A helical minibinder against a DUF4440 protein

The starting design was a minibinder of 69 residues in three helices, two of which lay against the target, a DUF4440 domain-containing protein from Xanthomonadales.

The target sequence was: MTAAECAVWQRELGFSDSVANHDAKAFAAYLHPGAVFIDDGGVARGAPAVIAKWAPLVRGDGVRLRWHPERVVIGGDPDTALSMGPYWFDDPKQTAEPRFRVGRFISTWKRDRHGVWHVLFDGGGGSQPQPATTEQMLALQAKLPKTCAP

The binder began as: MSKEIQEEIERLYQEISELIEELPDEDEITEFLVDFLEDMMSAEDEEERLEVAKKFVEELKKELEEERQ

Here is the predicted structure of the unmutated complex.
Amino acid sequence: MTAAECAVWQRELGFSDSVANHDAKAFAAYLHPGAVFIDDGGVARGAPAVIAKWAPLVRGDGVRLRWHPERVVIGGDPDTALSMGPYWFDDPKQTAEPRFRVGRFISTWKRDRHGVWHVLFDGGGGSQPQPATTEQMLALQAKLPKTCAP
Amino acid sequence: MSKEIQEEIERLYQEISELIEELPDEDEITEFLVDFLEDMMSAEDEEERLEVAKKFVEELKKELEEERQ
């Protein structure tokens, strides 16, 4: 990965951490004001709609969503990046296997005039998430890049 | 939840999106979005989310009117 791609990789990881840590300030700060998020429930257009839809996930008193960047690429526009990797849901109240549901995300990031990357588009890879056991999740996580290398 | 309430909530989100674009800088937009998220995290049902959205439309309109003075 280039230095710019690594910066986006780190931003995507921080974005996932903001949800994991229930950090409203951090979560809101990652969003482009015109962000568009797409899931099976439809399209959330603009950061206010995204925030309203994701508020329960950031609050975190139910099913938990986590994700991790696997790959970041920048093409012909140096201020636009594509990020992708696995996401997973777990329910901390569920004790029986399979206790995870795993899918893939794709997000688009935009660099502003100050050099800061914000998420502009986010959605799944088009497939329903699939059940996964704890052992399968550990194997998946072991394959993920732990750091980015410029 | 009625279809009319769901449509009104979405209309208010779009109005908020338009109004925040009129704020003078990115830091003010971010500060607004943090406050909006914090209130949405406290809302327990769609009626409370509707009231949050209404509150924030009115606050933005007031802020923007003060900036024009």
């Amino acid at each position: 990965m280039t230095a710019a791609e690594c910066a986006v990789w780190q931003r995507e990881l921080g974005f996932s951490d903001s949800v994991a840590n229930h950090d409203a300030k951090a979560f809101a700060a990652y969003l482009h004001p015109g962000a568009v998020f797409i899931d099976d429930g439809g399209v959330a257009r603009g950061a206010p709609a995204v925030i309203a839809k994701w508020a329960p996930l950031v609050r975190g008193d139910g099913v938990r969503l986590r994700w991790h960047p696997e790959r970041v690429v920048i093409g012909g526009d140096p201020d636009t990046a594509l990020s992708m990797g696995p996401y997973w849901f777990d329910d901390p109240k569920q004790t029986a296997e399979p206790r995870f549901r795993v899918g893939r995300f794709i997000s688009t990031w935009k660099r502003d005039r100050h050099g800061v990357w914000h998420v502009l588009f986010d959605g799944g890879g088009g497939s329903q998430p699939q059940p996964a056991t704890t052992e399968q999740m550990l194997a998946l996580q072991a394959k993920l890049p732990k750091t980015c290398a410029p | 939840m009625s279809k009319e309430i769901q449509e009104e909530i979405e209309r208010l989100y779009q109005e908020i999106s338009e109004l925040i674009e009129e704020l003078p800088d990115e830091d003010e937009i971010t500060e607004f979005l943090v406050d909006f998220l914090e209130d949405m995290m406290s809302a327990e049902d769609e009626e409370e989310r509707l009231e949050v959205a209404k509150k924030f439309v009115e606050e933005l309109k007031k802020e923007l009117e003060e900036e024009r003075q």

All structures and changes in binding here came from computation, not experiment.

The binder's second helix made most of the contact. Its L33, F36, L37, M40 and M41 covered a largely nonpolar target surface that included A24, P48, I51, A52 and A55. From the first helix, Y13 rested on target A49 and A52, and Q14 hydrogen-bonded to the backbone of target R45. Each candidate was compared with the baseline, the best design up to that point.

The first candidate carried V34A, shortening a second-helix valine that touched target K25 and A28. It was predicted to bind better and became the baseline. The alanine kept only K25, but binder S17, L37 and E38 gained contacts with target P48, V58 and A24, respectively. Valine branches close to the backbone, and removing that branch may have let the helix settle more comfortably.

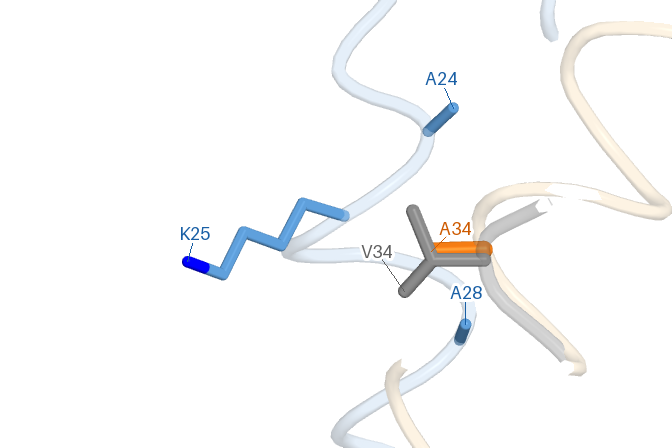
V34A is shown near target A24, K25 and A28, with the old side chain gray, the new one orange and target residues blue. Each close-up shows one of several predicted models, with close polar atoms joined by dashes; the text counts only contacts that most of the models share.

In the first helix, S17Q lengthened a serine that lay against target P48. Predicted binding was essentially unchanged, so the serine stayed. The glutamine reached target G46 and hydrogen-bonded to the backbone of P33 and A47, but those bonds may only have repaid the cost of displacing water.

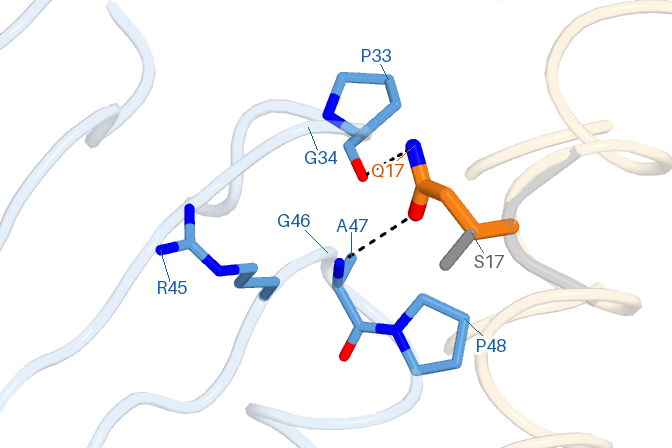
S17Q is shown with target P33, G46, A47 and P48.

L37A and M41V came together in the second helix. The leucine had touched target A24, F27, I51, A55 and V58, and the methionine A55, V58 and R59. The pair was predicted to boost binding and joined V34A in the baseline.

Binder A37 kept target A24 and I51, while V41 retained the methionine's partners, including a backbone hydrogen bond to R59, and added A24. Binder D35 and E38 also formed salt bridges with target K25. Shorter side chains perhaps let the helix fit more closely, though neither substitution could be credited alone.

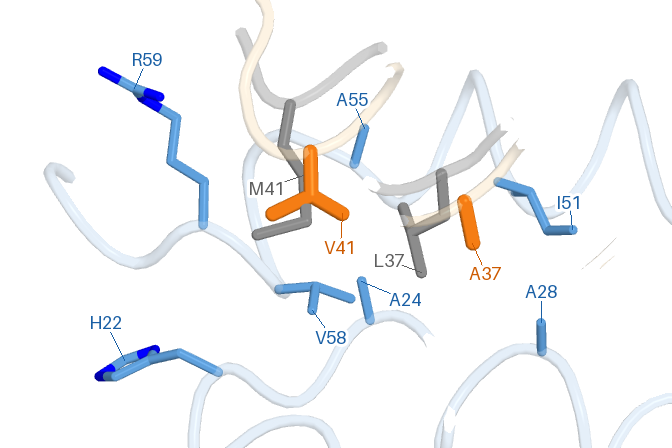
L37A and M41V are shown among target A24, I51, A55, V58 and R59.

A34E and E38Q altered two neighbors of target K25, the alanine that touched it and the glutamate that paired with its charge. The predicted effect was neutral, and neither was kept. Both new residues touched K25 without a salt bridge, so the bridge from position 38 was either dispensable or offset by the new acid nearby.

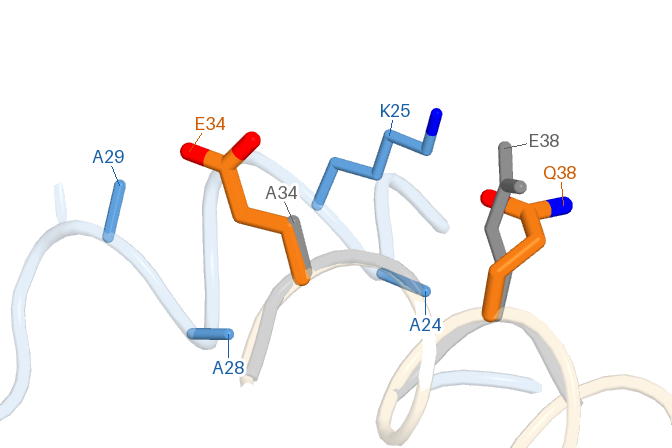
A34E and E38Q are shown beside target A24, K25, A28 and A29.

F32Y added a hydroxyl to a second-helix ring that had no lasting contact with the target. This candidate was predicted to bind about as well, and the baseline stood. The tyrosine also stayed off the target, which probably left its hydroxyl little to contribute.

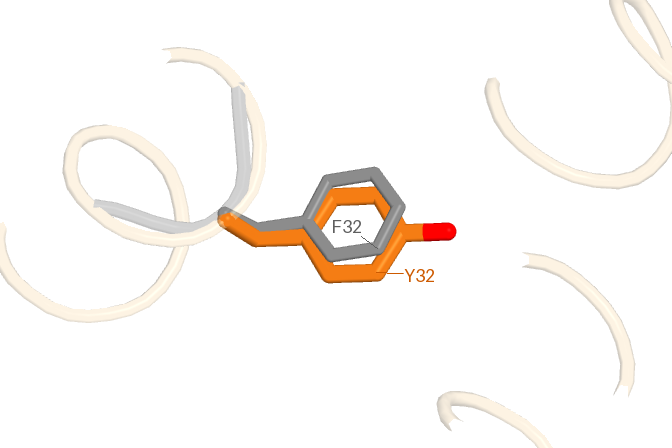
F32Y is shown with no target residue near enough to draw.

In the loop after the second helix, E44K reversed the charge of a glutamate that formed a salt bridge with target R59. Predicted binding hardly moved, and the glutamate was retained. The lysine only grazed R59, suggesting that the bridge had been worth little, as is common where water competes for charges.

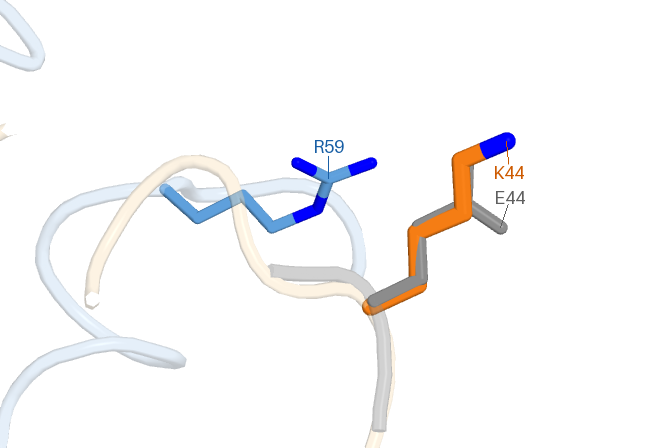
E44K is shown next to target R59.

D35G removed a second-helix aspartate paired with target K25. It made no appreciable difference to predicted binding and was not adopted. The glycine had no persistent target contact, and binder E38 may have been partner enough for the lysine.

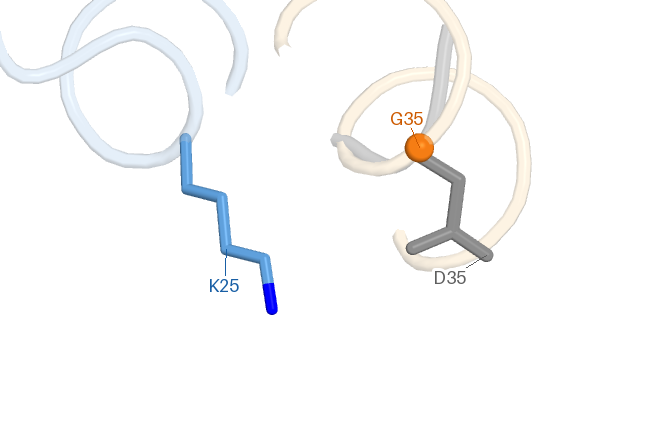
D35G is shown next to target K25.

Another candidate combined Q14K with A37I. The glutamine had bonded to the backbone of target R45, and the alanine had sat against A24 and I51. Predicted binding was sharply reduced, and the pair was dropped. The binder could not be placed reliably, so its new contacts were unknown. A branched isoleucine might have crowded a site that had accommodated leucine and alanine, or the lysine might have lost the hydrogen bond and repelled R45.

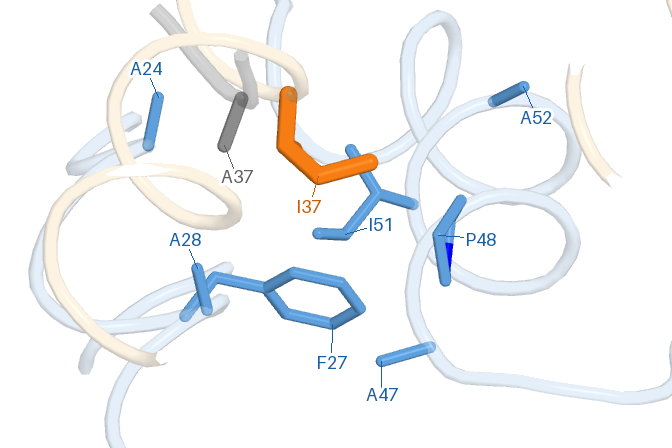
A37I is overlaid on the earlier design's pose, near target A24, F27, A28 and I51.

S17Q returned alongside K61R, changing the serine on target P48 and a third-helix lysine with no regular target partner. Predicted binding stayed level, leaving the baseline in place. The glutamine touched target G46 and bonded to the backbone of P33, again without evident benefit, while the arginine remained outside the interface.

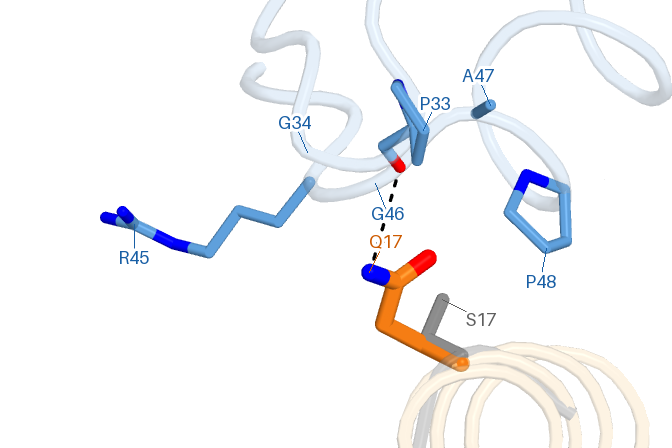
S17Q is shown near target P33, R45, G46 and P48.

A34M put a long, flexible side chain in place of the alanine against target K25. The predicted effect was negligible, and alanine stayed. The methionine touched both K25 and A29 of the target. Since so large a residue was tolerated, valine's earlier disadvantage probably lay in its branching or weaker preference for helices.

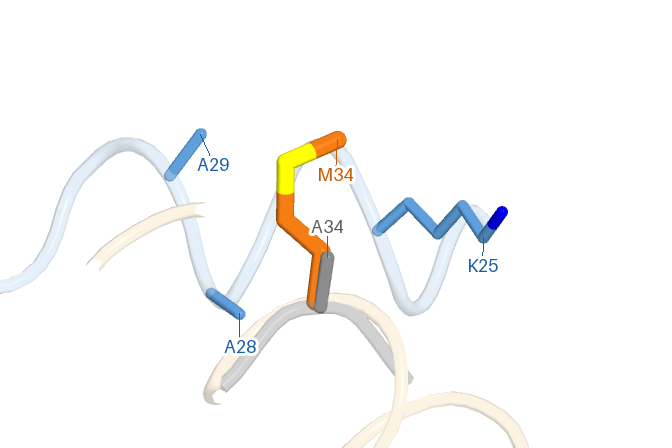
A34M is shown with target K25, A28 and A29.

A34E, on its own, replaced that same alanine beside target K25. Predicted binding was about the same, so it was not carried forward. The glutamate lay against the lysine without forming a salt bridge. Like alanine and methionine, it suits a helix and is unbranched near the backbone, which may explain why they fared alike.

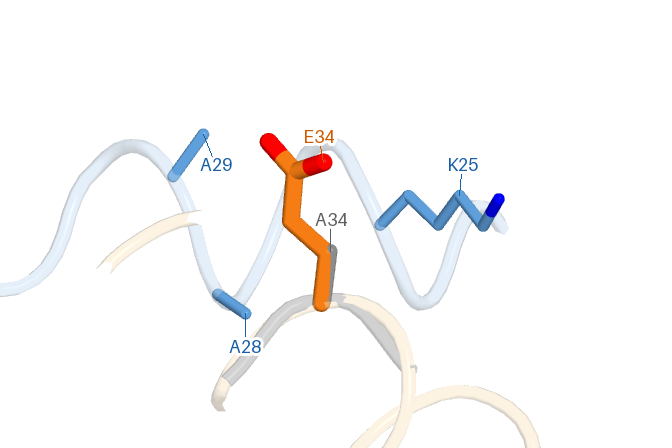
A34E is shown with target K25, A28 and A29.

L33F and V41I enlarged two nonpolar residues of the second helix. The leucine had covered target A47, P48 and I51, and the valine A24, A55, V58 and R59. Together they were predicted to diminish binding greatly and were discarded.

The phenylalanine additionally reached target P33, but the isoleucine lost A55 and the backbone hydrogen bond to R59, which now bonded to binder A43. Binder S17 and I20 both came off target P48. Extra bulk may have wedged the helices away from the surface, though the blame could not be assigned to either substitution.

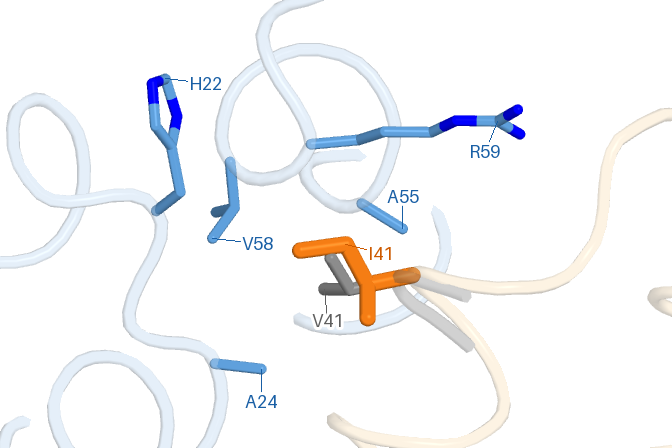
V41I is shown among target A24, A55, V58 and R59.

Y13W widened the first-helix ring that rested on target A49 and A52. The candidate was predicted to bind worse, so tyrosine remained. Tryptophan kept those contacts and added target K53, but binder Q14 lost its bond to the backbone of target R45, and binder S17 left P48 to bond there instead. The larger ring may have nudged the helix into a poorer position.

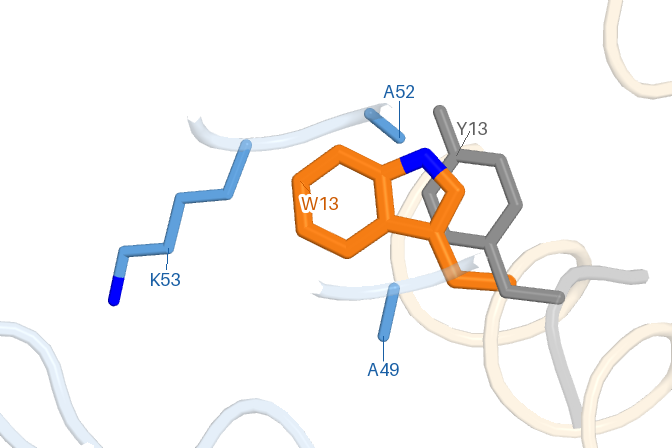
Y13W is shown against target A49, A52 and K53.

Y13N and L33M replaced the tyrosine on target A49 and A52 and the leucine on A47, P48 and I51. Predicted binding was little changed, and the baseline held. The asparagine touched target P48 and A49, and the methionine only P48. The contacts did not explain why this sparser packing carried no clear cost.

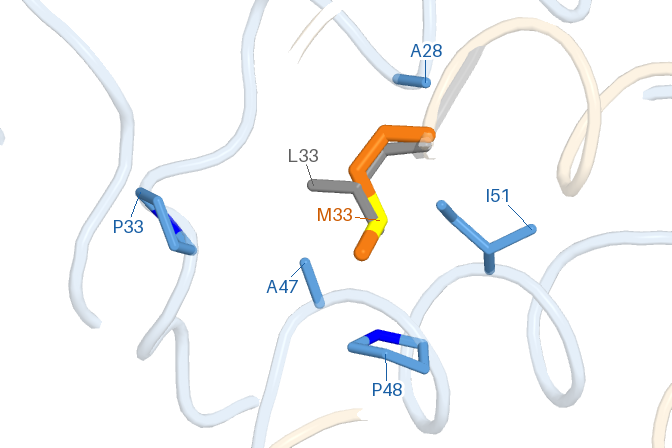
L33M is shown near target P33, A47, P48 and I51.

I20L reshaped a first-helix side chain that leaned on target P48. It was predicted neither to boost nor to diminish binding, and was set aside. The leucine scarcely reached the proline, suggesting that this contact was a minor one.

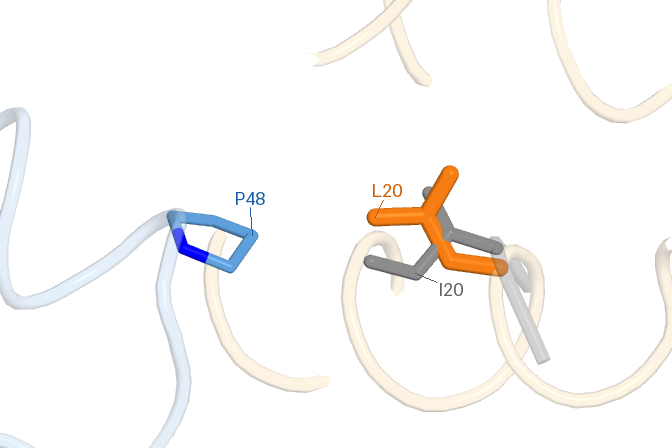
I20L is shown beside target P48.

S17Q was also paired with I29V, changing the serine on target P48 and a second-helix isoleucine on target P33. Predicted binding remained comparable, and neither was retained. Valine still reached P33, so the lost methyl group seemed unnecessary, while the glutamine again bonded to that proline's backbone and touched target G46.

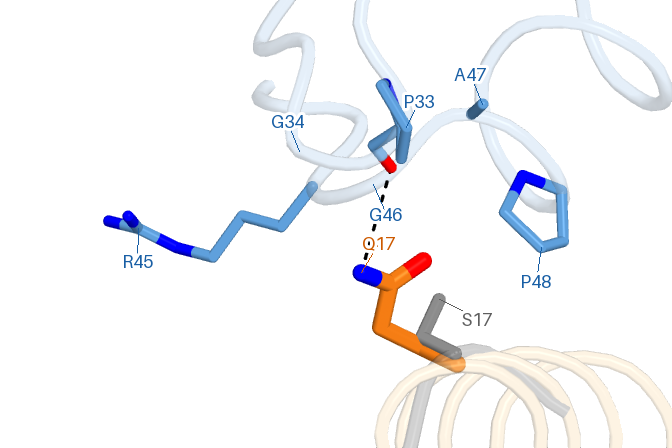
S17Q is shown with target P33, G46, A47 and P48.

The best design overall therefore carried V34A, L37A and M41V. It was predicted to bind far better than the starting design, with a confidently modelled interface.

Its sequence was: MSKEIQEEIERLYQEISELIEELPDEDEITEFLADFAEDMVSAEDEEERLEVAKKFVEELKKELEEERQ

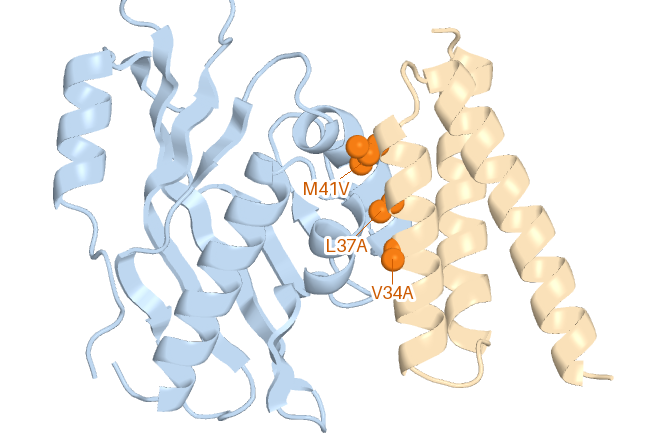
The final complex is shown with the target pale blue, the binder pale orange and the side chains that differ from the start as orange spheres.

For this target, the predictions favored a second helix with a compact, nonpolar face. That meant alanine at binder position 37 together with valine at 41, over target A24, I51, A55 and V58, with L33, F36 and M40 completing the patch. Position 34 did better with alanine than valine, and accepted glutamate or methionine equally. On the first helix, the favored design kept Y13 on target A49 and A52 and Q14 on the backbone of R45, although asparagine at 13 was tolerated alongside L33M.

Individual salt bridges to target K25 and R59 appeared expendable, and extra hydrogen bonds from binder position 17 brought no predicted gain. The substitutions to avoid were Y13W, L33F with V41I, and Q14K with A37I, each of which put more bulk on a face that already seemed to fit.